User: The target is Aquifex aeolicus protein aq_1176: MATKAIPKEQWEKYFDNLSKNLPAVEVQLEVVDKEIGDQVEVEYSPLLGLSYDPKDDVFEIQFRETHDHLIYHPKEIYVEEEDGKITTIEVVDKEGTRYILRIKPAIPLPE
The starting nanobody, numbered sequentially, is: ELQLVESGGGLVQAGGSLTVSCAASGFPISGLYAGWSRQAPGKERELVAMIKIDGSIKYADTVEGRFTISRDNAKNTLYLQMNSLKPEDTAMYYCVALPWGLRGRSLPAKFYWGQGTQVTVSG
What is the site like?

Expert: Target strands carry hydrophobic Leu29, Val31, Val40, Val42 and Phe63, alongside His69 and Glu60, while loops contribute Ile36 and His67. All structures and outcomes here are computed predictions, untested by experiment.

User: I'm tempted to drop binder phenylalanine 111 to tryptophan, in CDR3. Would I miss a better binder?

Expert: No, drop it; predicted binding declines. Neither the start nor this variant docks reliably, so contacts offer no explanation.

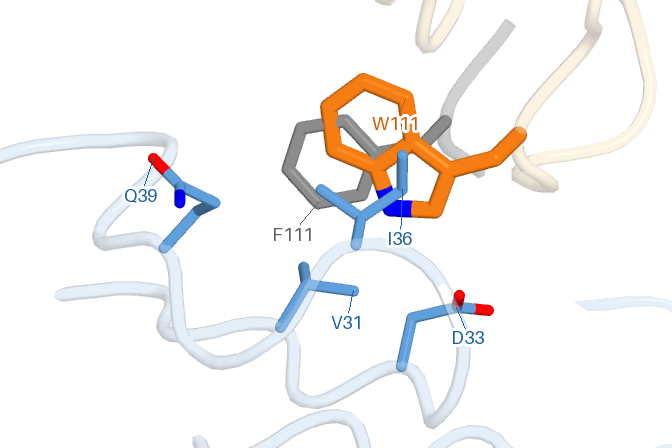
Phenylalanine 111 (old, gray) to tryptophan (new, orange), with target Val31 and Ile36 in blue. Throughout, dashed lines are the polar contacts of just the one model drawn; the text goes by what most predictions agree on, which may be fewer bonds.

User: Is that mutation plus leucine 107 to valine an upgrade?

Expert: No, probably a downgrade in the predictions, again without a dependable pose.

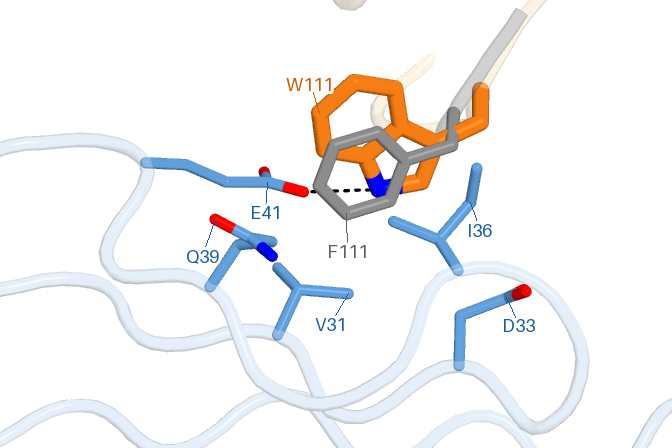
Phenylalanine 111 to tryptophan, with target Ile36 and Glu41.

User: Say what isoleucine 53 to proline, in CDR2, does to the interaction.

Expert: It is predicted to loosen it. Proline might strain the loop, but placement remains uncertain.

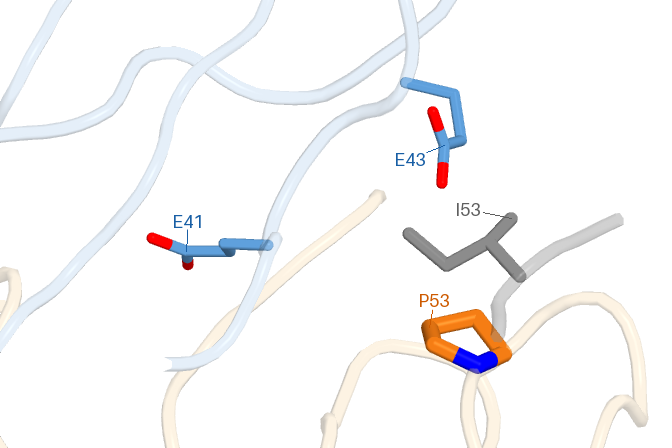
Isoleucine 53 to proline, with target Glu41 and Glu43.

User: Give me a call on proline 108 to aspartate with phenylalanine 111 to tryptophan: keep, cut, or indifferent?

Expert: Cut; computed binding worsens, with no trustworthy contacts to show why.

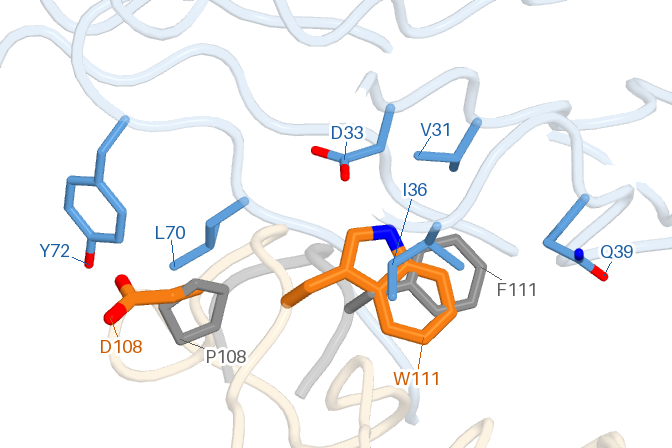
Proline 108 to aspartate and phenylalanine 111 to tryptophan, with target Ile36 and Tyr72.

User: Do proline 99 to leucine and lysine 110 to tyrosine, in CDR3, compromise recognition?

Expert: Yes, predicted recognition suffers, and the pose stays unresolved.

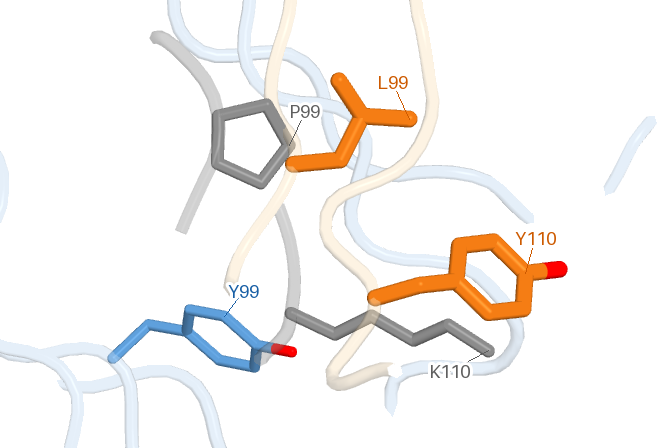
Proline 99 to leucine and lysine 110 to tyrosine, with target Tyr99.

User: Would skipping glycine 101 to leucine, also in CDR3, cost me a better binder?

Expert: Probably not; modelled binding seems to decline, for unclear reasons. The start remains the current lead.

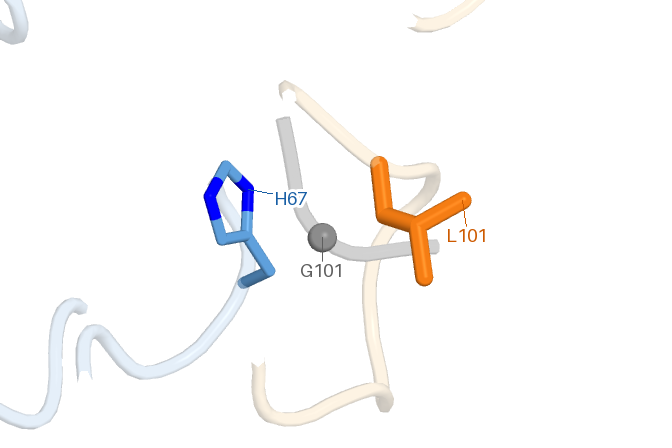
Glycine 101 to leucine, with target His67 and the old binder overlaid on the new pose.

User: Is tyrosine 33 to phenylalanine in CDR1, with leucine 102 to threonine and leucine 107 to valine in CDR3, an upgrade?

Expert: Yes, a predicted upgrade, and it becomes the current lead. A credible pose emerges, with Phe33 against target Gln39 and Glu41. Thr102 grazes target Thr66 and Leu70, and Val107 grazes Leu70 and Tyr72. Losing the tyrosine hydroxyl may ease packing, but no mutation can be credited alone.

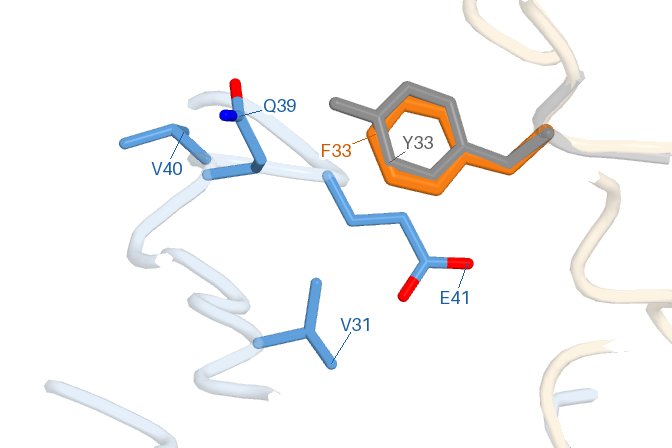
Tyrosine 33 to phenylalanine, with target Gln39 and Glu41 and the old binder overlaid on the new pose.

User: In CDR3, Ser106 hydrogen-bonds to target Tyr72, and Pro108 rests against it. Say what serine 106 to lysine with proline 108 to tryptophan does.

Expert: It tightens the modelled interaction, and both mutations carry forward. Lys106 forms a salt bridge with target Glu60 and lies against Leu70, while Trp108 covers target Tyr72 and His73. Charge pairing and a broader ring plausibly outweigh a lost hydrogen bond from binder Trp100 to target His69.

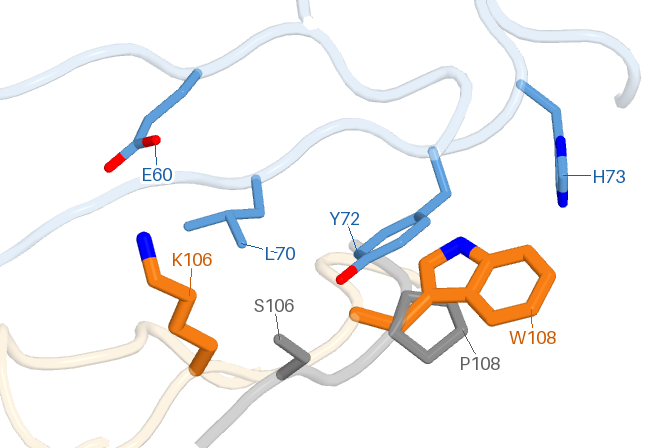
Serine 106 to lysine and proline 108 to tryptophan, with target Glu60, Tyr72 and His73.

User: Binder Phe33 contacts target Gln39 and Glu41, and CDR3's Val96 meets target Ile36. Phenylalanine 33 to tryptophan with valine 96 to leucine: keep, cut, or indifferent?

Expert: Cut; predicted binding worsens sharply. Trp33 additionally reaches target Val31 and Ile36, but Leu96 only skims Ile36, and binder Lys52 loses its salt bridge to target Glu43. The extra bulk may wedge the surfaces apart.

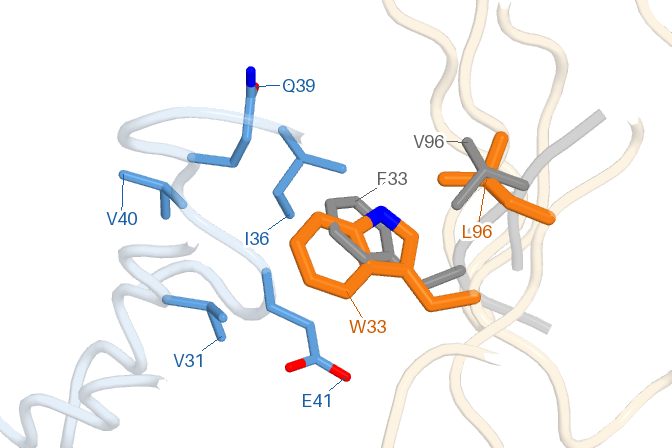
Phenylalanine 33 to tryptophan and valine 96 to leucine, with target Val31 and Ile36.

User: CDR3's Trp100 nestles among target Leu29, Val42, Phe63, His67 and His69 and hydrogen-bonds to Glu41; Trp108 covers target Tyr72 and His73. Do tryptophan 100 to phenylalanine and tryptophan 108 to proline compromise recognition?

Expert: Yes, computed recognition is compromised. Phe100 keeps those neighbours but lacks the ring NH for the hydrogen bond, and Pro108 no longer reaches target His73. Either loss could matter.

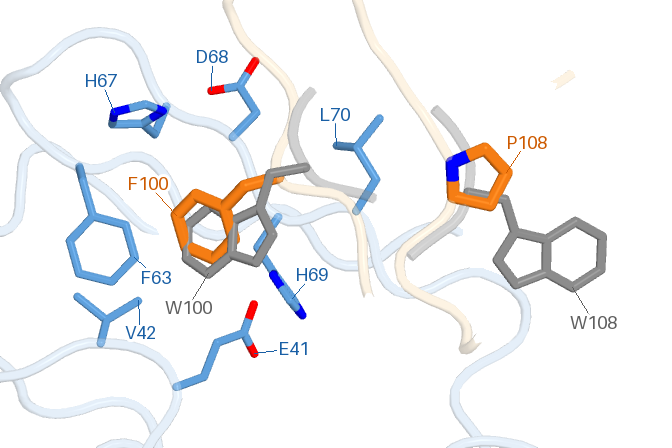
Tryptophan 100 to phenylalanine and tryptophan 108 to proline, with target Glu41, Phe63 and His69.

User: Binder Val107 grazes target Leu70 and Tyr72. Binder Ala109 touches target His69, its backbone hydrogen-bonding to Leu70 and Tyr99. If I drop the variant combining valine 107 to arginine, alanine 109 to valine and tryptophan 100 to phenylalanine, do I miss a better binder?

Expert: No, drop it; expected binding falls steeply and no reliable pose survives. Long arginine or branched valine might disturb the backbone pairing, though the three effects cannot be separated.

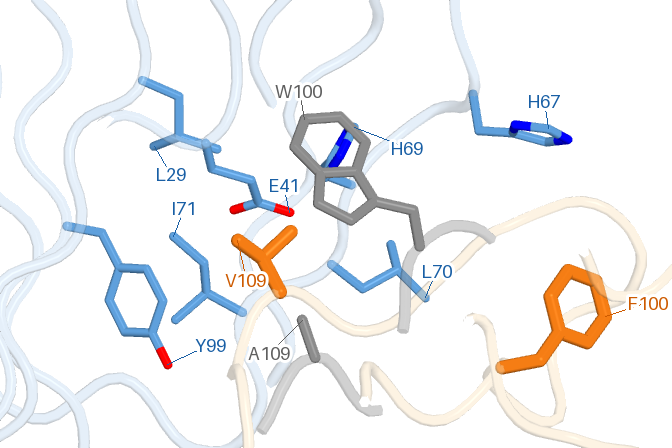
Alanine 109 to valine and tryptophan 100 to phenylalanine, with target His69, Leu70 and Tyr99.

User: Binder Ala109 keeps those contacts, and Phe111 sits against target Val31, Asp33 and Ile36. Is alanine 109 to leucine with phenylalanine 111 to tryptophan an upgrade?

Expert: Yes, a predicted upgrade, and now the current lead. The pose shifts: Leu109 keeps the backbone bonds and adds packing against target Tyr99, while Trp111 meets target Asp33, Ile36 and Val40. Fuller hydrophobic coverage is a likely reason. Trp111 alone hurts the starting design, so its value may depend on its neighbours, or leucine may supply the gain.

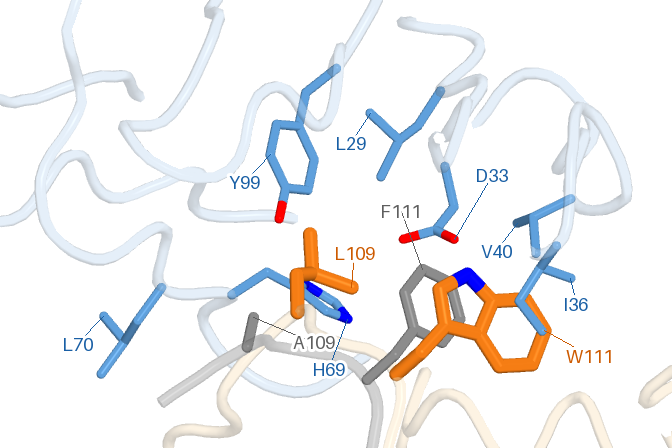
Alanine 109 to leucine and phenylalanine 111 to tryptophan, with target Ile36, Val40 and Tyr99.

User: Binder Thr102 makes a backbone hydrogen bond to target His67, and Leu109 lies against target His69 and Tyr99. Say what threonine 102 to asparagine with leucine 109 to histidine does.

Expert: It greatly loosens the predicted interaction, and docking becomes unreliable. A polar ring may fit poorly in leucine's place, though asparagine could contribute.

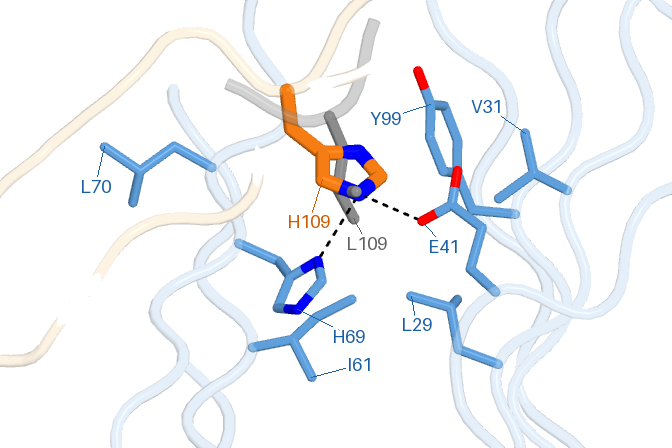
Leucine 109 to histidine, with target Val31, His69 and Tyr99.

User: CDR3's Arg103 has a backbone hydrogen bond to target His67. Your call on arginine 103 to proline: keep, cut, or indifferent?

Expert: Keep; modelled binding improves, making this the current lead. Pro103 loses that bond and only brushes target Glu65, Thr66 and His67, so contacts don't explain the gain. Proline may stiffen the loop in its bound shape.

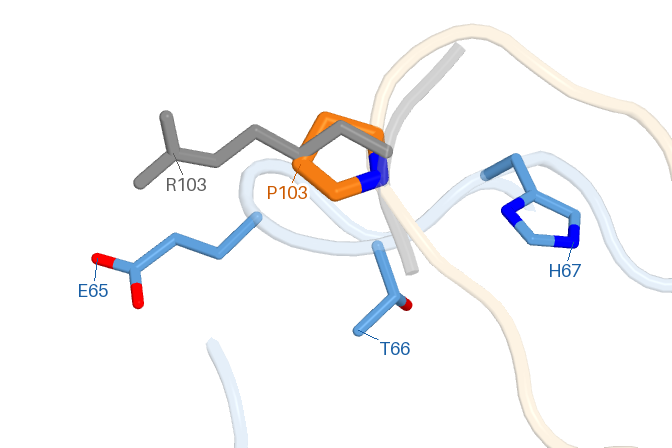
Arginine 103 to proline, with target Glu65, Thr66 and His67.

User: Flanking that lightly touching proline, binder Gly101 and Arg105 make backbone hydrogen bonds to target His69 and His67, respectively. Do glycine 101 to phenylalanine, proline 103 to lysine and arginine 105 to asparagine compromise recognition?

Expert: Probably, according to the predictions. Phe101 just reaches target Thr66, while Lys103 and Asn105 skim target His67. Both bonds disappear and others form from binder Trp100 and Gly104, suggesting a less favorable loop arrangement.

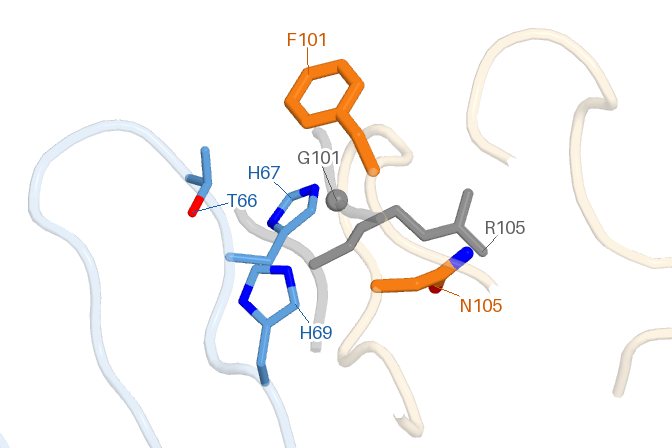
Arginine 105 to asparagine and glycine 101 to phenylalanine, with target Thr66, His67 and His69.

User: Binder Trp108 rests on target Tyr72, and Trp111 on target Asp33, Ile36, Gln39 and Val40. I'm tempted to drop tryptophan 108 to proline with tryptophan 111 to phenylalanine. Would I miss anything?

Expert: No; predicted binding declines greatly. Pro108 still meets target Tyr72, but Phe111 loses target Gln39, and framework Arg45 loses its salt bridge to target Glu35. The larger rings may together brace the wider interface.

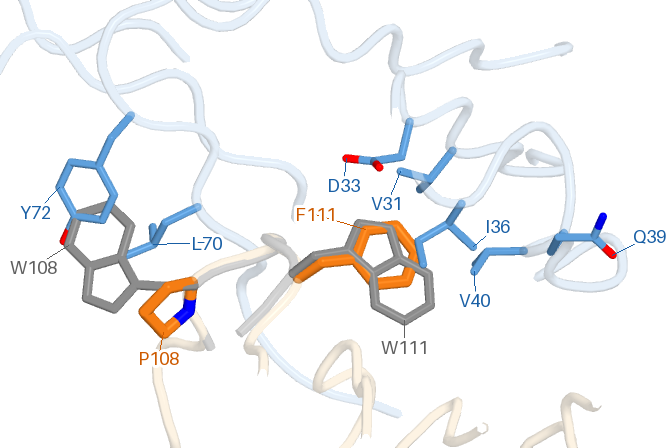
Tryptophan 111 to phenylalanine and tryptophan 108 to proline, with target Ile36, Gln39 and Tyr72.

User: Binder Arg105 leans on target His67 besides bonding to it. Is arginine 105 to histidine an upgrade?

Expert: No, probably a downgrade in computed binding. His105 makes only glancing contact with target His67 and Asp68. Binder Lys106 gains a salt bridge to target Asp68, but Arg45's bridge to target Glu35 and Gly101's bond to target His69 vanish, perhaps outweighing it.

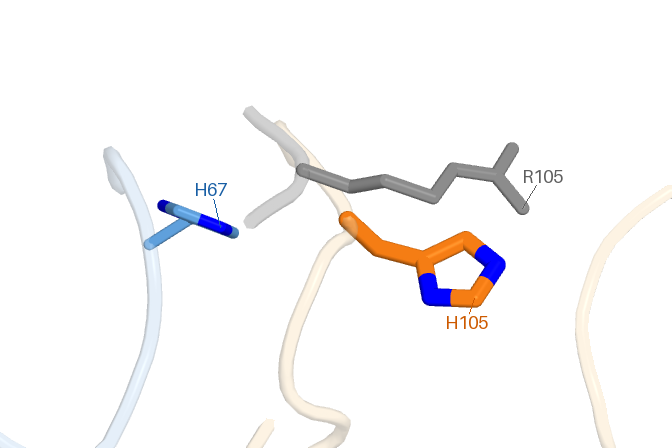
Arginine 105 to histidine, with target His67.

User: CDR2's Lys58 grazes target Gln39, and binder Leu109 fits against target Val31, His69 and Tyr99. Say what lysine 58 to serine with leucine 109 to threonine does.

Expert: It probably loosens the modelled interaction. Ser58 remains peripheral. Thr109 keeps the backbone bonds and adds hydrogen bonds to target His67 and His69, but gives up packing against Val31 and Tyr99. Polar bonds seem a poor trade for hydrophobic contact here, although serine may also matter.

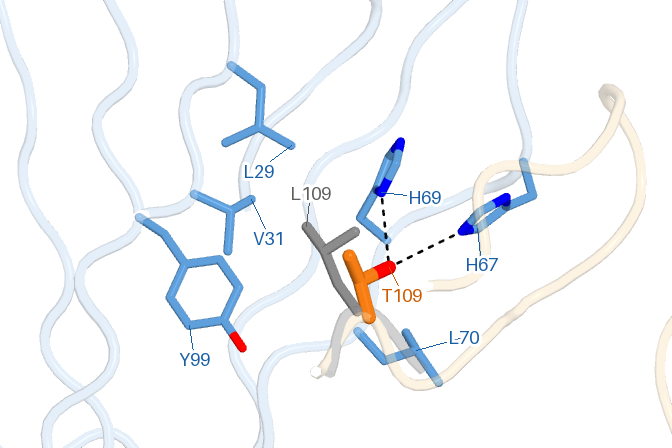
Leucine 109 to threonine, with target Val31, His67, His69 and Tyr99.

User: Which design comes out best overall?

Expert: The lead that gains Pro103, which also carries Phe33, Thr102, Lys106, Val107, Trp108, Leu109 and Trp111. It docks confidently and is predicted to bind far better than the start: ELQLVESGGGLVQAGGSLTVSCAASGFPISGLFAGWSRQAPGKERELVAMIKIDGSIKYADTVEGRFTISRDNAKNTLYLQMNSLKPEDTAMYYCVALPWGTPGRKVWLKWYWGQGTQVTVSG

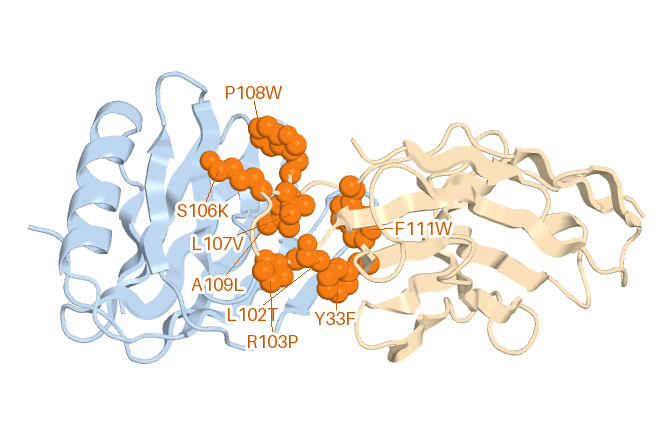
The final complex, target pale blue and binder pale orange, with side chains that differ from the start as orange spheres.

User: What does this target want from a binder?

Expert: The predictions favor a CDR3 whose backbone, at 101, 102, 105, 107 and 109, hydrogen-bonds along target His67 to Leu70, with proline at 103 and probably glycine at 101 and arginine at 105.

They also favor hydrophobic anchors: Trp100 among target Leu29, Val42 and Phe63; Trp108 on target Tyr72; Leu109 against target Val31 and Tyr99; Trp111 over target Ile36; and Phe33 on target Val40 and Val42. Positively charged Lys106 and Arg45 pair with target Glu60 and Glu35.

They disfavor enlarging binder positions 33 and 96 together, shrinking the CDR3 tryptophans, and polar or beta-branched residues at 109, though these lessons come from combined mutations and are less certain for any single position.